# Substitutions at a nanobody interface with a bacterial STAS domain

The starting design was a 125-residue nanobody that sat against a largely helical surface of a bacterial STAS domain-containing protein, using its framework as well as its loops. All structures and changes in binding described here were predicted by computation, and none was measured.

Target sequence: MSNFTINTEKSADIFIVRSNGYLDENGGAAVFSAVNKELPAGCNKVILNLKESPVINSQGIAQIIELSEIIVDEKGGELAFVGLSDLTYGVFKMVGLLQMGNPFESETEAIEAMRQ

Starting nanobody: EVQLVESGGGVVQPGRSLRLSCAASGFSISDNEMHWVRQAPGKGLEWIGNIDSGGSTSYNPSLKSLVTISRDDSTNTLYLQMNSLRAEDTAIYYCARKVVIKSPGRRYNKFELYWGKGTLVTVSS

Predicted starting complex, target first:
Amino acid sequence: MSNFTINTEKSADIFIVRSNGYLDENGGAAVFSAVNKELPAGCNKVILNLKESPVINSQGIAQIIELSEIIVDEKGGELAFVGLSDLTYGVFKMVGLLQMGNPFESETEAIEAMRQ
Amino acid sequence: EVQLVESGGGVVQPGRSLRLSCAASGFSISDNEMHWVRQAPGKGLEWIGNIDSGGSTSYNPSLKSLVTISRDDSTNTLYLQMNSLRAEDTAIYYCARKVVIKSPGRRYNKFELYWGKGTLVTVSS
């Protein structure tokens, strides 16, 4: 069923967004909205944990691209992706998202990389 | 005017092979990184593979044994050969041109993708 859920957490200076569900137009918009509305002022390190969102369509991709550009270009921040499926990894690489955010298998690995 | 037109789709029986074409105009496919992507009805996008300007190919590991990407520079046409088709290969197949937008002094290059309209492949038992 198309229940899409979001969980967010601030870990020191890193904002973590965890999605569960299909990254279609609605799911992508939900991720976009969560970051855009809840990113703490002055926080520019973002983890998108997509482990529970293993599939994405063209509309979801567009939303993730726009969000990533805001984080990296507009805010000068850092972006990591956690738990990309084989499907999302291939599409993210194709559209250039993996140049904007680094992929990791776990939040722990992403957090350690971003604390450098 | 830049255009990408896929063709060769249709209804095909399981176990058969099919070759899709992508006719490009307004640019040279040999100067570009070209991709094949598919989307099954109600499903997410699945990257199939690419061919870069040097002619090197890369494939989705789950599809590598079933597909081959090639191009004919003289006709400016990209090809996707698919073998041993199954019902799960039913999808709209798109070719895409990946264009690098240079961003000097940034941590990344931006990309733009130009998609064809797609061609429907239906594998029907």
């Amino acid at each position: 069923m198309s229940n899409f859920t979001i969980n967010t957490e601030k870990s020191a200076d890193i904002f973590i967004v965890r999605s569960n569900g299909y990254l279609d137009e609605n799911g992508g918009a939900a991720v976009f909205s969560a970051v855009n509305k809840e990113l703490p002022a002055g926080c520019n390190k973002v983890i998108l944990n997509l482990k529970e969102s293993p599939v994405i369509n063209s509309q979801g991709i567009a939303q993730i691209i726009e969000l990533s550009e805001i984080i990296v270009d507009e805010k000068g921040g850092e972006l990591a992706f956690v738990g990309l499926s084989d499907l999302t990894y291939g599409v993210f690489k194709m559209v250039g998202l993996l140049q904007m955010g680094n992929p990791f298998e776990s939040e722990t690995e992403a957090i350690e990389a971003m604390r450098q | 005017e830049v255009q990408l037109v896929e063709s060769g789709g249709g209804v095909v029986q399981p176990g058969r092979s099919l070759r899709l074409s992508c006719a490009a105009s307004g640019f040279s496919i040999s100067d570009n990184e070209m991709h094949w992507v598919r989307q099954a009805p109600g499903k997410g996008l699945e990257w199939i593979g690419n061919i870069d300007s040097g002619g090197s190919t890369s494939y989705n590991p789950s599809l590598k044994s079933l597909v081959t990407i090639s191009r004919d520079d003289s006709t400016n046409t990209l090809y996707l050969q698919m073998n041993s088709l199954r019902a799960e290969d039913t999808a709209i197949y798109y070719c895409a041109r990946k264009v690098v937008i240079k961003s000097p002094g940034r941590r990344y290059n931006k990309f733009e993708l130009y998609w064809g309209k797609g061609t429907l492949v239906t594998v029907s038992s």

Residues are numbered sequentially along each chain, without an antibody numbering scheme. Target M94 lay among nanobody H35 of CDR1, framework V37, W47 and W115, and L113 of CDR3, while K98 hydrogen-bonded to its backbone. Framework L45 made a main-chain hydrogen bond with target I56, and E46 rested against target L87. CDR3 residues 108 to 111 covered a patch that included target E69, V72, D73, V95 and Q99. This design served as the current lead until a variant surpassed it.

## CDR3 and the surroundings of target M94

The first design, R107Y+N109Y, replaced an arginine with no lasting target contact and an asparagine whose backbone hydrogen-bonded to target Q99. Predicted affinity was far lower, and the nanobody could not be placed reliably. Two added aromatic rings may have disturbed the shape of CDR3.

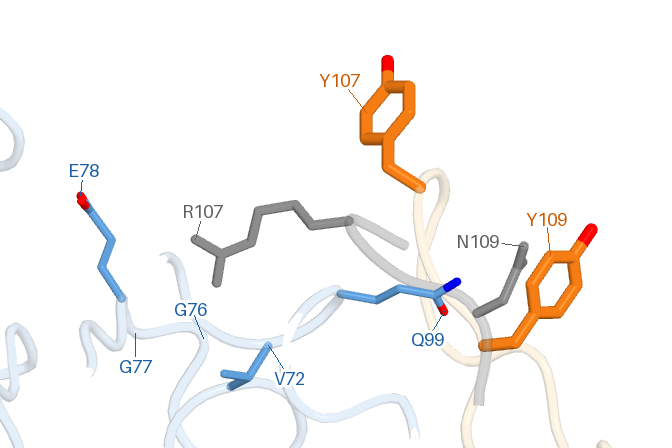
R107Y+N109Y near target V72, G76, G77, E78 and Q99, with old side chains in gray, new ones in orange and target residues in blue. Each close-up shows one of several predicted models, with close polar atoms joined by dashes; some don't hold up in repeat predictions, and the text doesn't count them.

R107N+L113Y changed the same arginine along with the leucine that lay against target M94 and V95. The modelled interface deteriorated sharply, leaving no dependable binding geometry. Tyrosine may have been too large for position 113, although loss of the arginine could also have contributed.

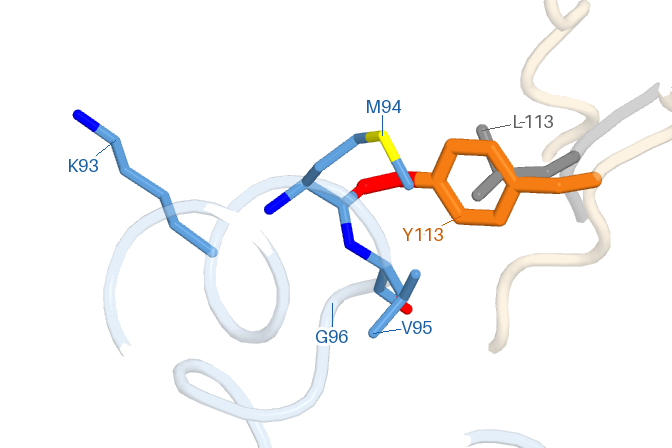
L113Y beside target K93, M94, V95 and G96.

In H35V+F111N, the original histidine touched target M94 and the phenylalanine covered target V95, G96 and Q99. Predicted affinity was lower. The placement was uncertain, but a polar amide would plausibly be a poor partner for the nonpolar side chain of V95.

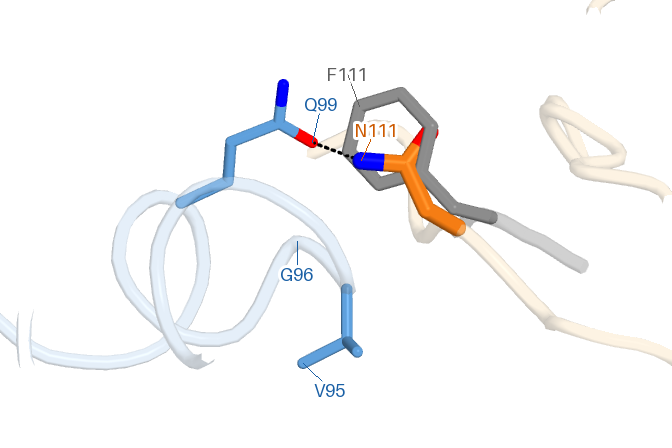
F111N beside target V95, G96 and Q99.

H35M+Y108H altered that histidine again, together with a tyrosine that contacted target V72, Q99 and M100 and hydrogen-bonded to D73. The result was a much poorer modelled interface with no trustworthy orientation. Histidine at 108, smaller and more polar than tyrosine, may have covered this patch inadequately.

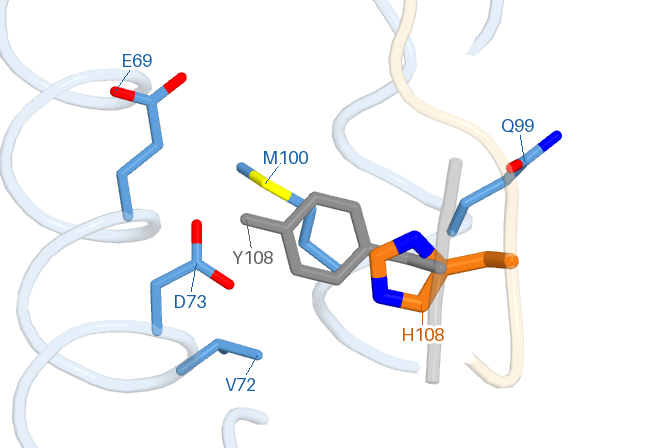
Y108H, superimposed on the earlier design's pose, with target E69, V72, D73, Q99 and M100.

Y108F+F111P removed the hydroxyl from the tyrosine bonded to target D73 and replaced the ring lying over target V95, G96 and Q99. Predicted affinity was essentially unchanged, and the pair was not retained. F108 touched only V72, while P111 kept V95 and G96. In this combination, neither the hydroxyl at 108 nor an aromatic ring at 111 appeared essential.

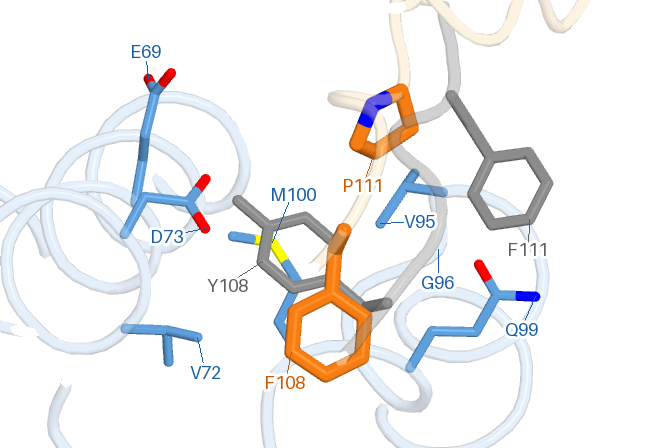
Y108F+F111P among target V72, D73, V95, G96, Q99 and M100.

K98L+F111L put leucines in place of the lysine bonded to the backbone of target M94 and the phenylalanine over V95. The modelled interface deteriorated greatly, and no contacts could be assigned with confidence. A leucine side chain cannot donate the lysine's hydrogen bond, which offered one possible explanation.

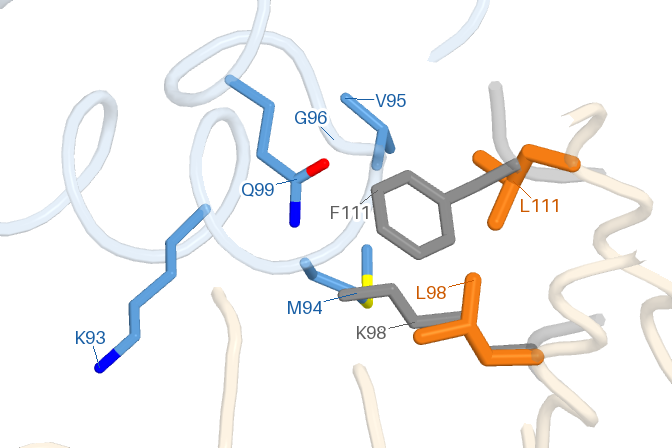
K98L+F111L, superimposed on the earlier design's pose, with target K93, M94, V95, G96 and Q99.

The same two contact residues were exchanged in K98S+F111Y. Predicted affinity was again far lower, with the complex poorly defined. Serine was probably too short to reach the target backbone as lysine had, though its effect could not be separated from that of the tyrosine.

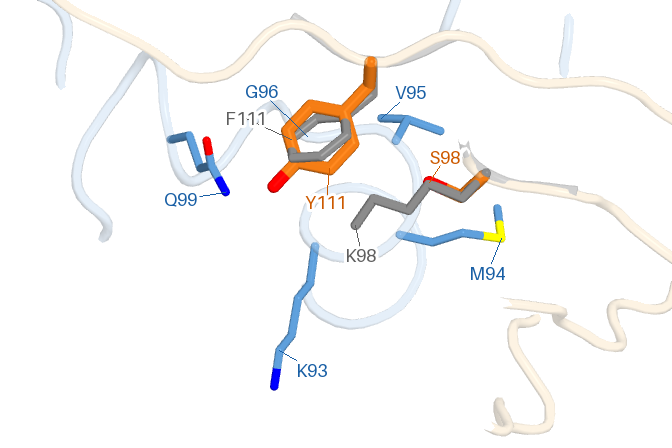
K98S+F111Y, superimposed on the earlier design's pose, with target K93, M94, V95, G96 and Q99.

H35F+L113I varied two neighbours of target M94, of which the leucine also touched V95. The modelled interface was about as good as before, so the starting design remained the current lead. F35 maintained contact with M94, and I113 touched V95 alone. These nonpolar replacements seemed to fit without adding any net benefit.

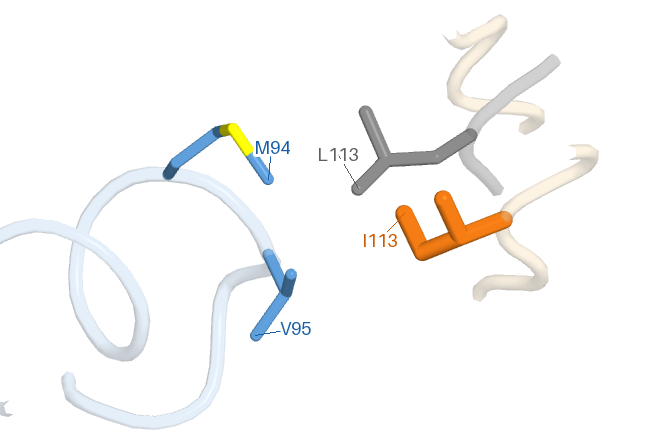
L113I beside target M94 and V95.

## CDR3 between target V95 and D73

F111V+E112R shortened the side chain over target V95, G96 and Q99 and reversed the charge of a glutamate that had no stable partner on the target. Predicted affinity was higher, and this design became the current lead. V111 retained V95 and G96, R112 made no persistent contact, and nanobody R107 gained a hydrogen bond to the backbone of target V72. A more positive loop may have suited the acidic target residues E69 and D73, but neither substitution was tested alone.

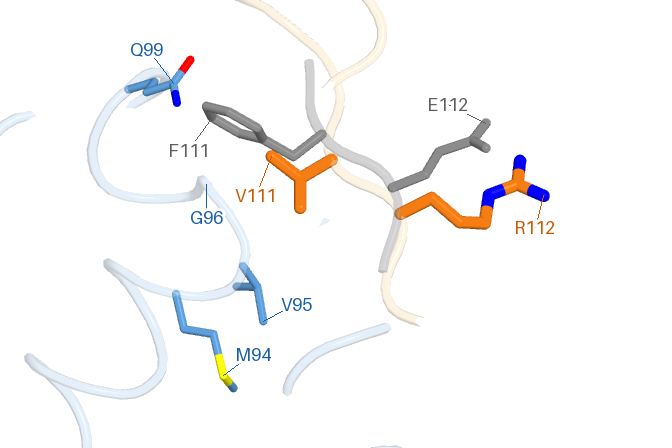
F111V+E112R near target M94, V95, G96 and Q99.

On that background, R106N+Y108D replaced an arginine salt-bridged to target D73 and the tyrosine that bonded to D73 and lay against V72, Q99 and M100. The modelled interface deteriorated severely, and the nanobody's position became uncertain. Removing a positive charge and an aromatic ring while placing a carboxylate near D73 probably cost both attraction and packing.

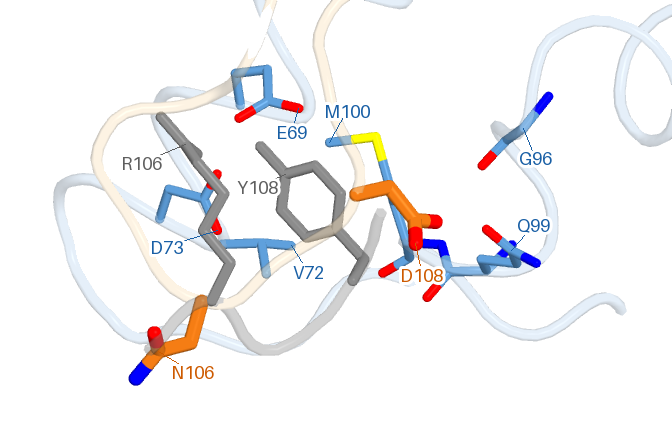
R106N+Y108D near target E69, V72, D73, Q99 and M100.

H35I+N109D exchanged the histidine beside target M94 and an asparagine that now only grazed target Q99. This pair gave lower predicted affinity. I35 still touched M94, whereas D109 had no steady partner. Nanobody Q39 gained a hydrogen bond to target Y22 and R112 a salt bridge to E69, but V37 lost its packing against target M94, W47 against G90 and Y108 against D73. The pattern suggested a shifted fit in which the new polar contacts did not repay the lost packing.

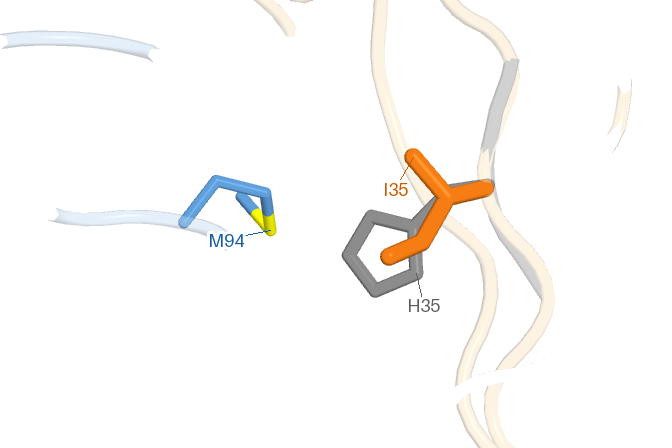
H35I beside target M94, with the earlier nanobody superimposed on the new pose.

In K98Y+R106K, the outgoing lysine lightly touched target K93 and M94, and the arginine paired with target D73. Predicted affinity fell steeply, and no reliable arrangement emerged. Tyrosine may have crowded position 98, or lysine at 106 may have reproduced the arginine's salt bridge poorly despite keeping its charge.

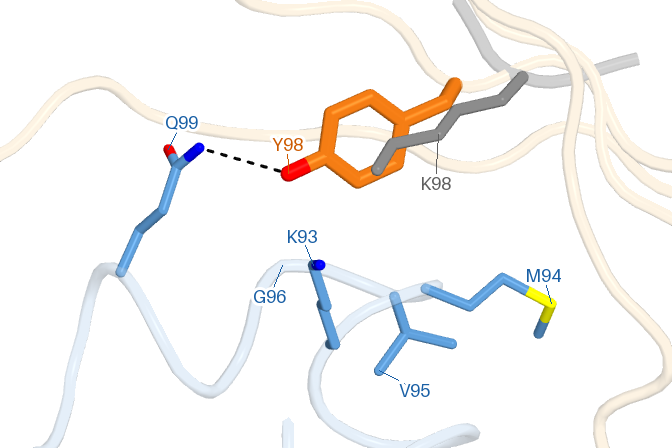
K98Y near target K93, M94, V95, G96 and Q99.

N109Q+L113V lengthened the amide that skimmed target Q99 and shortened the leucine against target M94 and V95. The modelled interface improved, and both substitutions joined the current lead. The backbone of Q109 hydrogen-bonded to Q99, while V113 kept both nonpolar contacts. Together they may have let the loop settle more comfortably against the target.

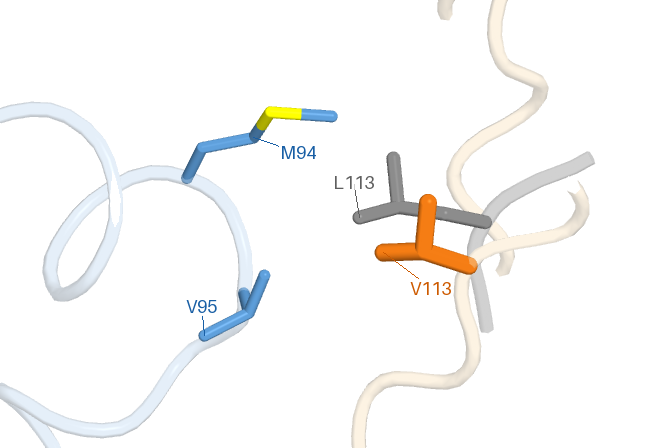
L113V beside target M94 and V95.

## The target helix bearing E69, V72 and D73

S103R+R107K replaced a serine without a regular target contact and an arginine that hydrogen-bonded to the backbone of target V72 and G77. Predicted affinity rose, and the pair was carried forward. R103 formed a salt bridge with target D73, which K107 only brushed. Nanobody W115 traded its contact with target M94 for one with S58, and V111 lost G96. The added charge pair was a plausible source of the gain, although the two substitutions were not separated.

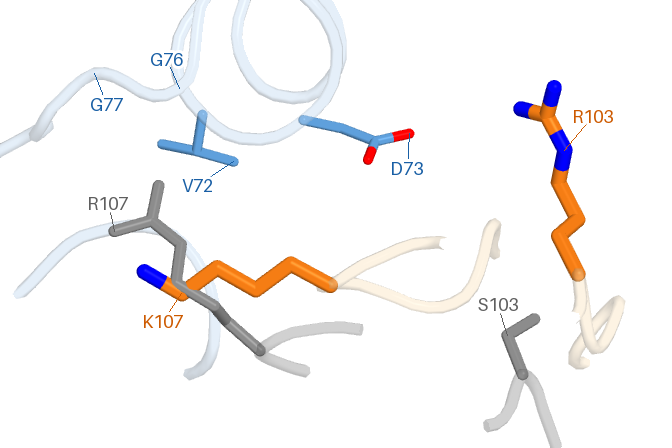
S103R+R107K near target V72, D73, G76 and G77.

Y108F+V113T changed the tyrosine that now rested on target V72 and M100 and the valine against target V95. The modelled interface was far worse than that of the current lead. F108 kept only V72, and T113 made just glancing contact with M94 and V95, although V111 regained G96 and W115 regained M94. Because Y108F had been tolerated in an earlier pair, the polar threonine in a nonpolar site was the likelier cause, but the background had changed since then.

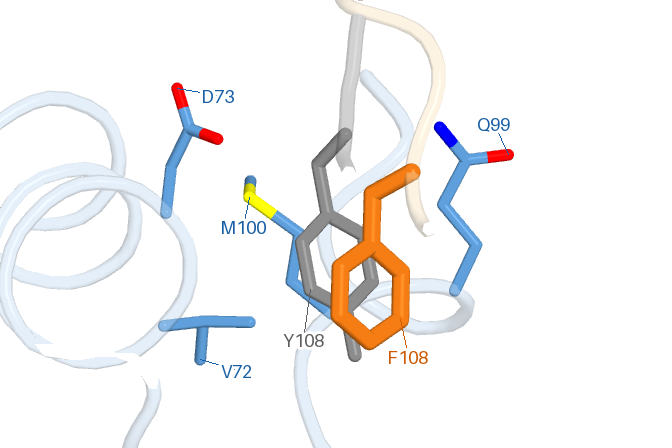
Y108F beside target V72, D73, Q99 and M100.

Y108L+V111A reduced the same tyrosine and the other valine touching target V95. Much lower predicted affinity followed. L108 scarcely reached V72, Q99 and M100, and A111 was only just in contact with V95. Both side chains were apparently too small to maintain the packing, and the return of W115 to target M94 did not compensate.

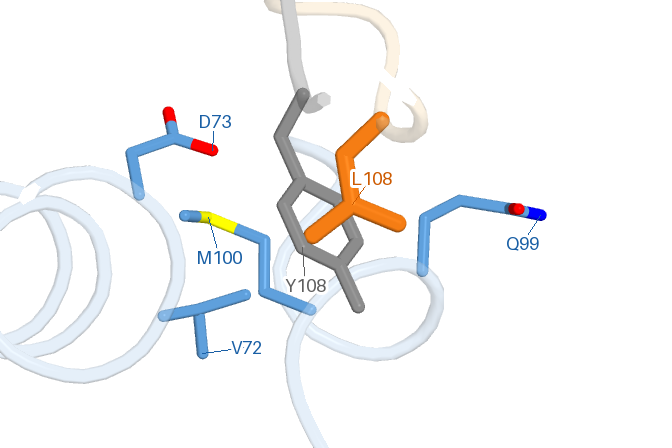
Y108L beside target V72, D73, Q99 and M100.

Y108H+R112K replaced the tyrosine over target V72 and M100 and an arginine that, in the current lead, formed a salt bridge with target E69. The modelled interface deteriorated sharply. H108 kept V72 and hydrogen-bonded to the backbone of Q99 but lost M100. K112 found no stable partner, and nanobody R106 lost its bridge to target D73. Conserving charge at 112 seemed insufficient here, perhaps because arginine's reach and broad guanidinium group mattered.

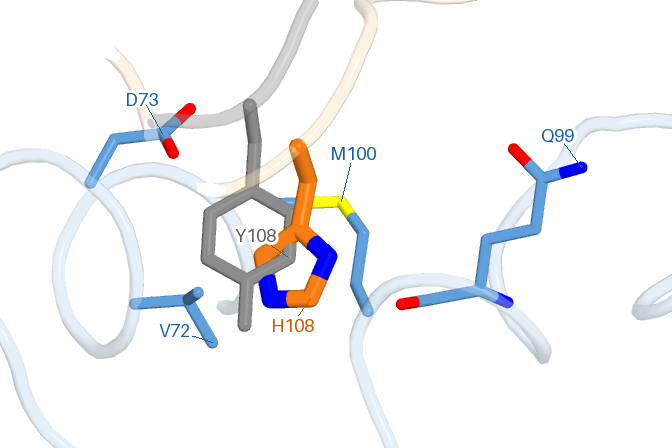
Y108H beside target V72, D73, Q99 and M100.

## The interface as a whole

The best design was S103R+R107K+N109Q+F111V+E112R+L113V. Its predicted affinity was far higher than that of the starting nanobody, and its interface was modelled with confidence.

Final nanobody: EVQLVESGGGVVQPGRSLRLSCAASGFSISDNEMHWVRQAPGKGLEWIGNIDSGGSTSYNPSLKSLVTISRDDSTNTLYLQMNSLRAEDTAIYYCARKVVIKRPGRKYQKVRVYWGKGTLVTVSS

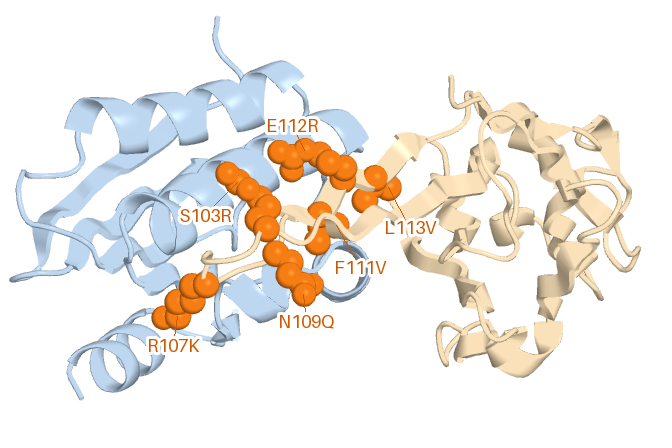
The final complex, with the target in pale blue, the nanobody in pale orange and side chains that differ from the start as orange spheres.

The predictions favored a binder that covered target M94 and V95 with largely nonpolar surface. Nanobody H35, V37 and W47 surrounded M94, K98 bonded to its backbone, and compact valines at 111 and 113 met V95. Framework L45, E46 and W115 extended the interface to target I56, N57, S58 and L87. Along the acidic helix, the predictions favored arginines, with R103 and R106 paired to target D73 and R112 to E69, beside a large aromatic residue, Y108, spanning V72 and M100.

The warnings rested on paired substitutions and were therefore tentative for any single position. The predictions disfavored every design that replaced K98 or R106, put histidine, leucine or aspartate at 108, placed alanine or asparagine at 111, or introduced tyrosine or threonine at 113. At position 35, only designs with histidine or phenylalanine held their predicted affinity.